# Mutating an antibody Fv against a bacterial acyl-CoA hydrolase

An arginine, flanked by a glycine and a serine in a short loop, marked one end of the site on this bacterial acyl-CoA hydrolase. Beside it lay largely hydrophobic strands and a helix bearing a methionine. All structures and binding outcomes here were predictions, with no affinity measurements behind them.

Target sequence: MNDSPDPRTCLPAHRQPELRVMPMPADLNPEGNVFGGWIMSMVDIAGAIPAHRRARSRVATVAVNSFAFRQPVSVGDLVSFYAEVVATGRSSVTVDVEVYAERDLENPVVVKVTEARLTYVALDEHGRKQLVPPASPAAPERPAPPSHS

Starting Fv: VH: DVQLQESGPSLVKPSQTLSLTCSVTGDSVADGFWSWIRKFPGNRLEYMGYVADDGSLNYNPSLKSRISITRDTSKNQYYLDLNSVTTEDTATYYCANLFEGYWGQGTLVTVSA VL: DIVLTQSPATLSVTPGNSVSLSCRASQSVFYFLHWYQQKSHESPRLLIKAVSQRLSGIPSRFSGSGSGTDFTLSINSVETEDFGMYFCQQSFNLPTTFGGGTKLEIK

Computed backbone of the complex, before any changes:
């Protein structure tokens, strides 16, 4: 009796991933699974990309608002990281990150590995916080997607 | 120089609302993350909640519907309201910006009949 | 909630000697682990962010290490101004949580 929904899904339609990588052998634990620290680092990098674009400056992570591991990542997985800005403050940018693994490339199965929400602060050239510029009219912010809804 | 200073009553009766003010100089409460932390007798620190630069709030679930954090950017202040206090709420209350590492001096609030 | 367990609760040391303070998390907090010092009648002072990043003005005798669930604050050649309470804090999951503290005192 399975209490969990089927983990299989599809990659987000009409979105480009910020990162698409295969783990290296050095990224594996002794059991052949990817270390959670690797995924966390890649999530942080992936989230920083749209945050940097939105802030038009360097950014630093100020908060991990939520982070959920859904499925492990295995040797041979192709891992894709999708990130989008879901809110801005005067000096902060909040980003949702979704992580998918594609396994068995002959008969591809896609699973959602991780979902996270991170907040970044915009930095000036001296490393101090600064204001985020106004949003471009051509690139409005999107609302946060529901996690399991 | 950034300075945070707590103000408010030092004695509150059970069932009343504890209300504190944090006054900030040298930085703007409209930017960054502004928290309330309390330290119980016996040196246990508890995060209570924050207000962020976009006005969003985060509260410790242990405080649920008893806590309210608000701000007034024109006065450069933010506030704590803790409803229905009991003697177990006796603590030193700090305002803080945890990311930057700024803390107020703390104010002892005693809850007693 | 993520529980941070600090040990030992009290650590007695002669100035000039080195010490290590332990913080263990109930689940991985990755590198979102921070260290504070609090002396008597003072506010907490942030020493180290993200495991090992010393803040400006913090003496080089303080260093942090660890990852995941096990973290260490090291003080090489303890000086008399170093005595007081030390706390760890995790910022990986909300609510952010603090350890119970280690009291560093003169032997």
């Amino acid at each position: 009796m399975n209490d969990s929904p089927d983990p299989r899904t599809c990659l987000p339609a009409h979105r480009q991933p910020e990162l698409r990588v295969m783990p290296m052998p050095a990224d594996l634990n002794p059991e052949g699974n990817v270390f959670g620290g690797w995924i966390m680092s890649m999530v942080d990098i992936a989230g920083a990309i749209p945050a940097h674009r939105r802030a038009r400056s360097r950014v630093a992570t100020v908060a991990v608002n939520s982070f959920a591991f859904r499925q492990p990542v295995s040797v041979g997985d192709l891992v894709s990281f999708y990130a989008e800005v879901v809110a801005t403050g005067r000096s902060s940018v909040t980003v949702d990150v979704e992580v998918y693994a594609e396994r068995d490339l002959e008969n591809p199965v896609v699973v959602k590995v991780t979902e996270a929400r991170l907040t970044y602060v915009a930095l000036d050239e001296h490393g101090r916080k600064q204001l985020v510029p106004p949003a471009s009219p051509a690139a409005p912010e999107r609302p946060a997607p529901p996690s399991h809804s | 120089d950034v300075q945070l200073q707590e103000s408010g009553p030092s004695l509150v009766k059970p069932s009343q609302t504890l209300s504190l003010t944090c006054s900030v100089t040298g930085d703007s409460v409209a930017d960054g993350f502004w928290s309330w932390i309390r330290k119980f007798p016996g040196n246990r620190l508890e995060y209570m909640g924050y207000v962020a630069d976009d006005g969003s709030l985060n509260y410790n679930p242990s405080l649920k519907s008893r806590i309210s954090i608000t701000r007034d950017t024109s006065k450069n202040q933010y506030y704590l309201d803790l409803n229905s206090v009991t003697t177990e709420d006796t603590a030193t209350y700090y305002c803080a910006n945890l990311f930057e590492g700024y803390w107020g001096q703390g104010t002892l609030v005693t809850v007693s009949a | 909630d993520i529980v941070l367990t600090q040990s030992p609760a009290t650590l007695s040391v002669t100035p000039g000697n080195s010490v290590s303070l332990s913080c263990r998390a109930s689940q991985s907090v990755f590198y979102f682990l921070h260290w504070y010092q609090q002396k008597s009648h003072e506010s907490p002072r942030l020493l180290i962010k993200a495991v090992s990043q010393r803040l400006s003005g913090i003496p080089s005798r303080f260093s942090g290490s660890g990852s995941g669930t096990d973290f260490t604050l090291s003080i090489n050649s303890v000086e008399t101004e170093d005595f007081g309470m030390y706390f760890c804090q995790q910022s990986f999951n909300l609510p952010t949580t603090f350890g119970g503290g280690t009291k560093l005192e003169i032997k």

Numbering is sequential along each chain. Antibody residues are marked VH or VL, and all others belong to the target. Each trial mutated the incumbent, the best design so far, and was compared with it.

## Trial 1: VH D27I, VH F33R and VL F30Y

VH Asp27 formed a salt bridge with Lys129, VH Phe33 lay against Val62 and Thr119, and VL Phe30 covered Gly36, Gly37, Met40 and Phe69. Relative to the incumbent, the variant was predicted to bind far worse. It had no reliable pose. Losing a charge pair or putting polar groups against nonpolar surfaces could have been responsible.

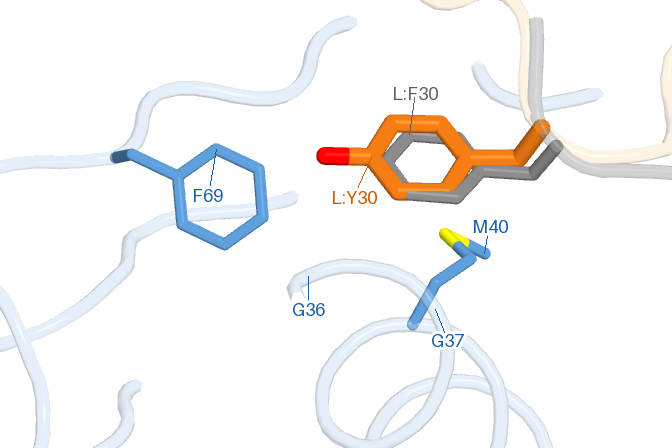
VL F30Y near Gly36, Gly37, Met40 and Phe69, with the old side chain gray, the new one orange and target residues blue. In every panel, a dashed line is a polar contact in that particular model; the description keeps to bonds found in a majority of the models.

## Trial 2: VH D27S

This mutation changed only the aspartate paired with Lys129. It was computed to reduce affinity sharply, and the complex could not be modelled with confidence. Serine is short and neutral, so the loss suggested that the negative charge mattered.

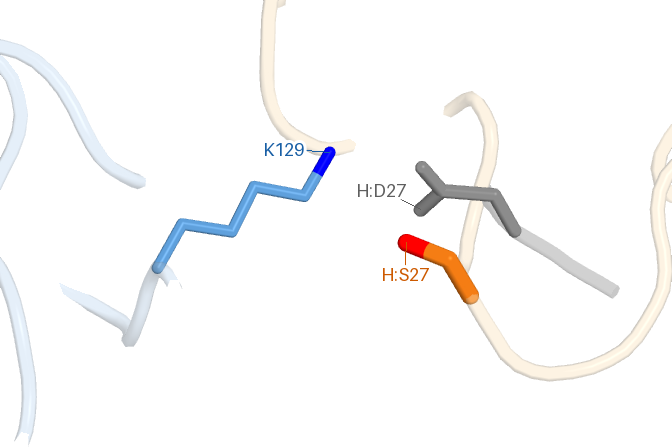
VH D27S beside Lys129.

## Trial 3: VH Y50S, VH F99V and VL F32M

VH Tyr50 grazed Asn65, VH Phe99 rested on Val62 and Val121, and VL Phe32 met Met40 and Val64. Versus the incumbent, the variant bound far worse in the model. Its placement was uncertain. Removing three rings probably cost hydrophobic packing, though their shares could not be separated.

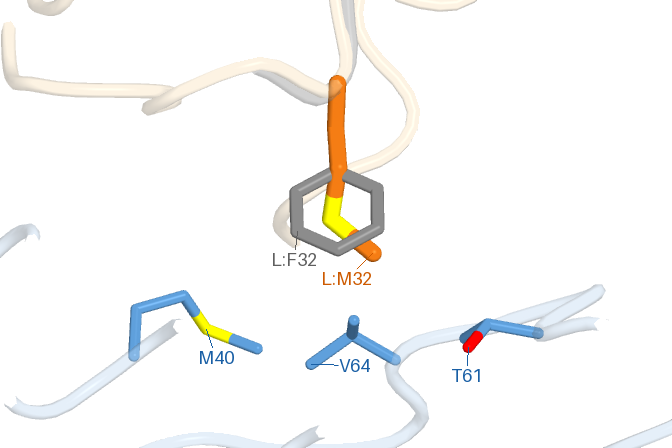
VL F32M near Met40, Thr61 and Val64, with the variant laid onto the incumbent's pose.

## Trial 4: VH D53A, VH D54H and VL S91R

VH Asp53 touched Gly89 and hydrogen-bonded to the backbone of Arg90, Ser91 and Ser92, and to the Ser92 side chain. VH Asp54 brushed Ala87, Thr88 and Gly89, while VL Ser91 skimmed Val64. Predicted binding fell steeply, with no dependable pose. Alanine's methyl cannot accept hydrogen bonds, although the two bulkier replacements may also have contributed.

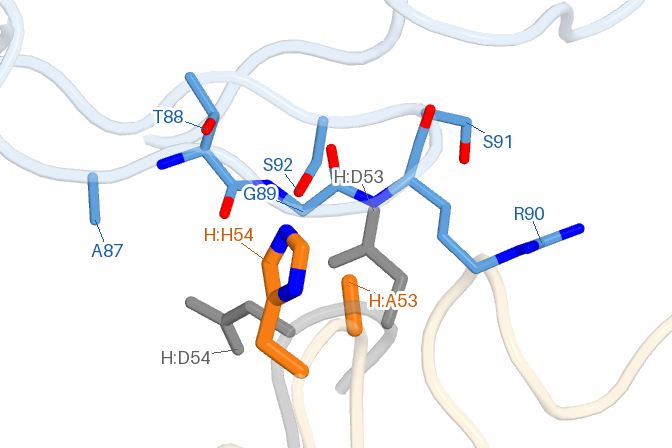
VH D53A and D54H along Ala87 to Ser92, superimposed on the incumbent's pose.

## Trial 5: VH D54I, VH F99G and VL S91R

VH Asp54 and VL Ser91 made only glancing contacts, whereas VH Phe99 sat on Val62 and Val121. The combination seemed to hurt badly in the prediction. No trustworthy arrangement emerged. Glycine may have left the valines uncovered, and arginine may have crowded Val64.

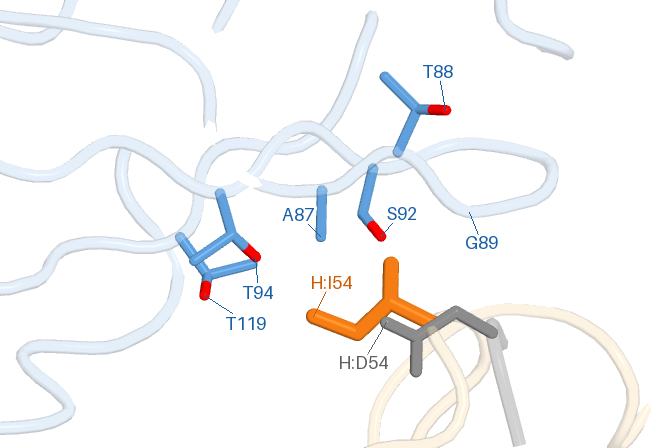
VH D54I near Ala87, Thr88, Gly89, Ser92, Thr94 and Thr119.

## Trial 6: VH D53G

Here only the aspartate bonded to the Arg90 loop changed. The variant was expected to bind far worse than the incumbent, and its pose was unresolved. A carboxylate can gather several backbone NH groups and a serine hydroxyl at once, so removing it probably released an anchor.

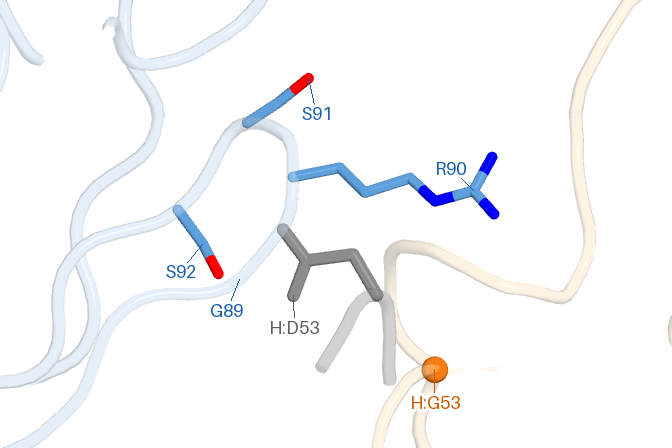
VH D53G beside Gly89, Arg90, Ser91 and Ser92.

## Trial 7: VL F30Y, Y31Q and F92I

VL Phe30 lay over the helix and Phe69, VL Tyr31 touched Met40 and hydrogen-bonded to Asp44, and VL Phe92 contacted Val64 and Phe67. Together the mutations greatly lowered modelled affinity. The binding geometry was unclear. Two lost rings and an added hydroxyl may have spoiled the aromatic cluster's fit.

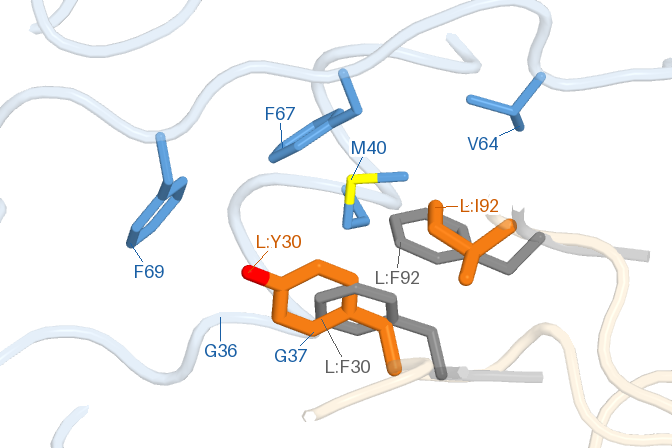
VL F30Y and F92I near Gly36, Gly37, Met40, Val64, Phe67 and Phe69.

## Trial 8: VH F99Y

This mutation added a hydroxyl to the ring resting on Val62 and Val121. The variant bound far worse by prediction and could not be placed reliably. The hydroxyl may have lacked room or a polar partner. With the earlier valine and glycine variants, this suggested a preference for a large, wholly nonpolar side chain.

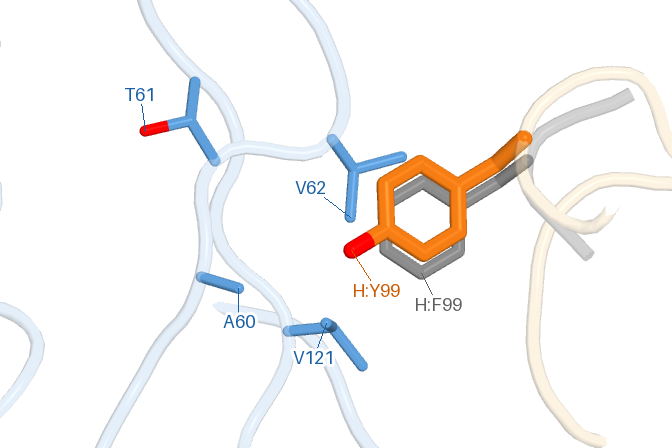
VH F99Y near Ala60, Thr61, Val62 and Val121.

## Trial 9: VH D27A, A30I and F33S

VH Asp27 paired with Lys129, VH Ala30 leaned on Arg90, and VH Phe33 covered Val62 and Thr119. Computed binding dropped a long way, leaving no credible pose. The missing charge alone might have explained this, as with D27S, so the other mutations could not be judged.

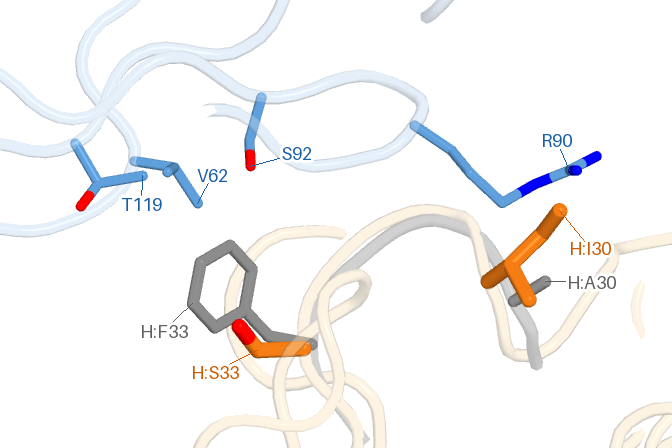
VH F33S and A30I near Val62, Arg90, Ser92 and Thr119, overlaid on the incumbent's pose.

## Trial 10: VL F92L

VL Phe92 sat against Val64 and Phe67. The change seemed to hurt predicted binding, plainly but less severely than the earlier ones. The pose was again uncertain. Leucine kept the hydrophobic character, so the ring's size and flat shape probably mattered.

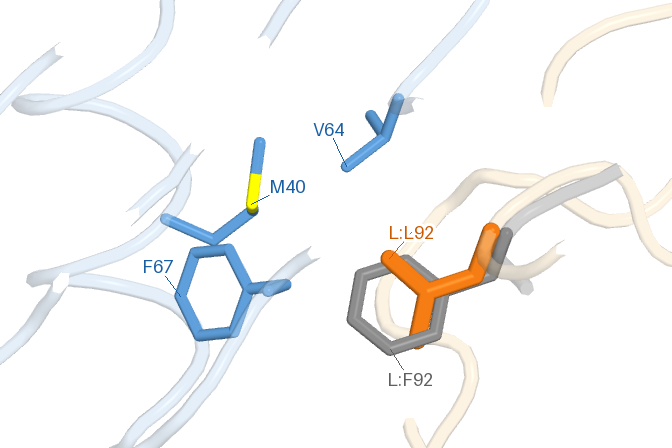
VL F92L near Met40, Val64 and Phe67.

## Trial 11: VL L94I

VL Leu94 only just reached Asn65. Relative to the incumbent, L94I was predicted to bind better, and it was carried forward.

VL Ile94 made no lasting target contact. Elsewhere, VH Gly32 gained a backbone hydrogen bond to Ser91, VH Phe33 traded Thr119 for Ser92, and VH Phe99 reached Ala60. The Fv may have settled differently, but local contacts did not explain the gain.

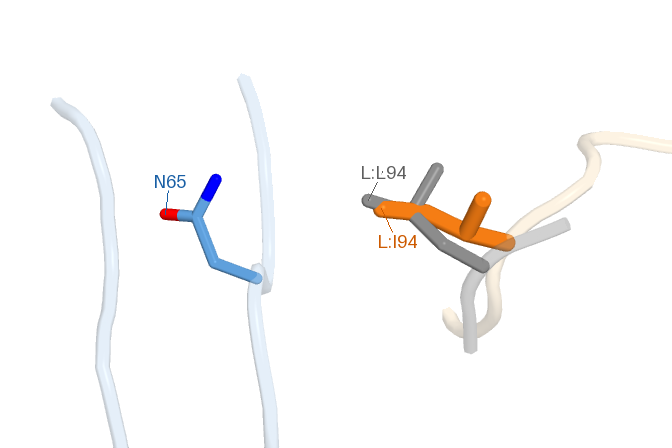
VL L94I beside Asn65.

## Trial 12: VH D53T, VL Y31I and VL F32Y

In the new incumbent, VH Asp53 still gripped the Arg90 loop. VL Tyr31 touched Met40 and Ser41 and bonded to Asp44, while VL Phe32 met Met40, Thr61 and Val64. The variant reduced computed affinity greatly and gave no convincing pose. Threonine probably could not replace the carboxylate's network, and isoleucine had no hydroxyl for Asp44, but neither effect was isolated.

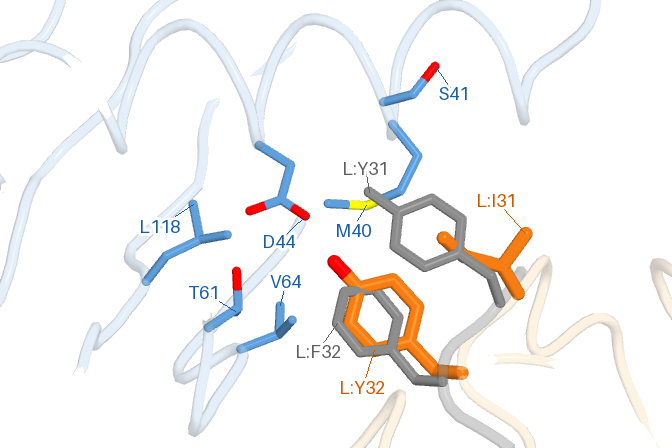
VL F32Y and Y31I near Met40, Ser41, Asp44, Thr61, Val64 and Leu118, laid onto the incumbent's pose.

## Trial 13: VH D31W, VL Y31H and VL F92Y

VH Asp31 formed a salt bridge with Arg90 and touched Leu131. VL Tyr31 bonded to Asp44, and VL Phe92 lay on Val64 and Phe67. The modelled variant bound far worse than the incumbent, and its orientation was doubtful. A lost salt bridge, a shorter reach toward Asp44 and a hydroxyl on a nonpolar patch were all plausible costs.

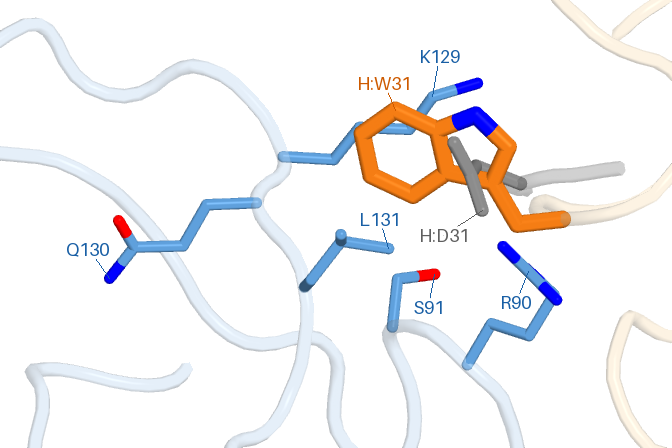
VH D31W near Arg90, Ser91, Lys129, Gln130 and Leu131.

## Trial 14: VH G32A, VL R54S and VL I94N

VH Gly32 bonded through its backbone to Ser91, while neither VL Arg54 nor VL Ile94 held a persistent target contact. Predicted binding rose greatly, and all three mutations joined the incumbent.

VH Ala32 now rested against Lys129, VH Asp31 took over the backbone bond to Ser91, and VH Ala30 left Arg90. Neither new VL residue steadily touched the target. The added methyl may have improved packing or stiffened CDR-H1, but the VL mutations could have helped indirectly.

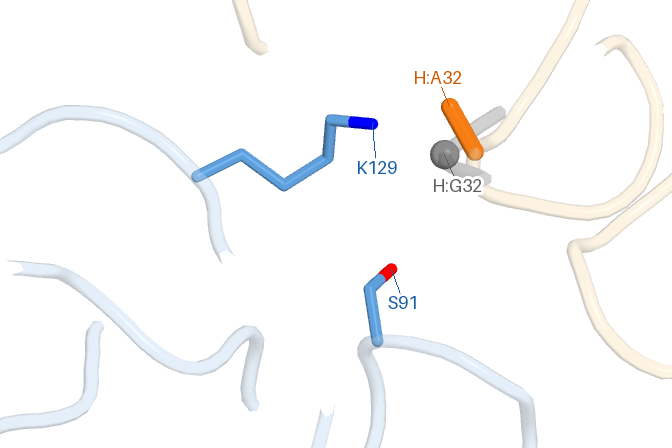
VH G32A near Ser91 and Lys129.

## Trial 15: VH F33S

VH Phe33 now lay against Val62 and Ser92. The change seemed to hurt heavily in the prediction, so the incumbent stayed. VH Ser33 kept no regular contact, VH Phe99 lost Leu123, and VL Tyr31 lost Ser41. The ring probably both covered Val62 and helped seat the Fv.

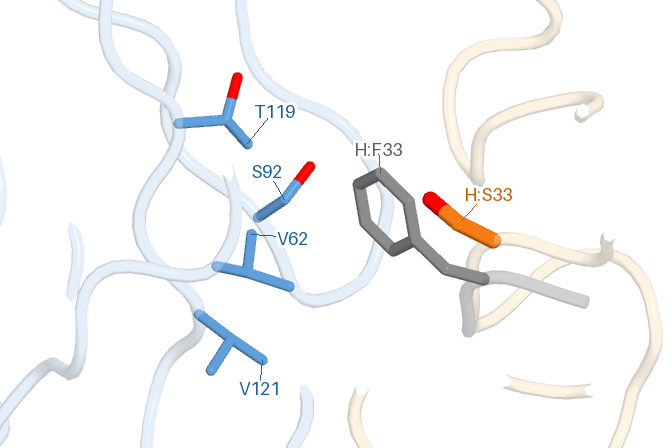
VH F33S near Val62, Ser92, Thr119 and Val121.

## The resulting design

The best design came from trial 14. It carried VH G32A, VL R54S and VL L94N, the last by way of isoleucine. It had a confidently modelled interface and was predicted to bind far better than the start.

Final Fv: VH: DVQLQESGPSLVKPSQTLSLTCSVTGDSVADAFWSWIRKFPGNRLEYMGYVADDGSLNYNPSLKSRISITRDTSKNQYYLDLNSVTTEDTATYYCANLFEGYWGQGTLVTVSA VL: DIVLTQSPATLSVTPGNSVSLSCRASQSVFYFLHWYQQKSHESPRLLIKAVSQSLSGIPSRFSGSGSGTDFTLSINSVETEDFGMYFCQQSFNNPTTFGGGTKLEIK

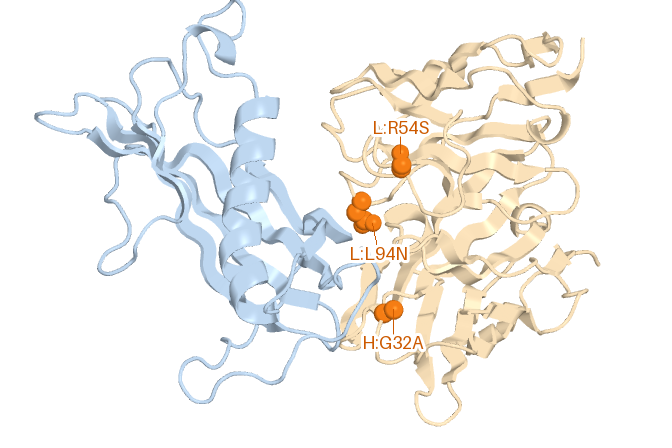
The whole final complex, with the target pale blue, the binder pale orange and side chains that differ from the start as orange spheres.

## What the target wanted

The predictions favored acidic residues facing the target's loops: VH Asp27 for Lys129, VH Asp53 for the Arg90 loop backbone, and VH Asp31 for the Arg90 side chain. Along the strands they favored phenylalanine, with VH Phe33 and VH Phe99 over Val62 and VL Phe92 against Val64 and Phe67. Around Met40 they favored VL Phe30 and VL Phe32, plus VL Tyr31 with its hydroxyl for Asp44.

Single mutations supported VH Asp27, VH Phe33, VH Asp53, VH Phe99 and VL Phe92, while the others were changed only in groups. The predictions argued against removing these carboxylates, shrinking the rings or adding hydroxyls to the phenylalanines. Gains came from variants that kept those side chains and altered positions with little or no side-chain contact.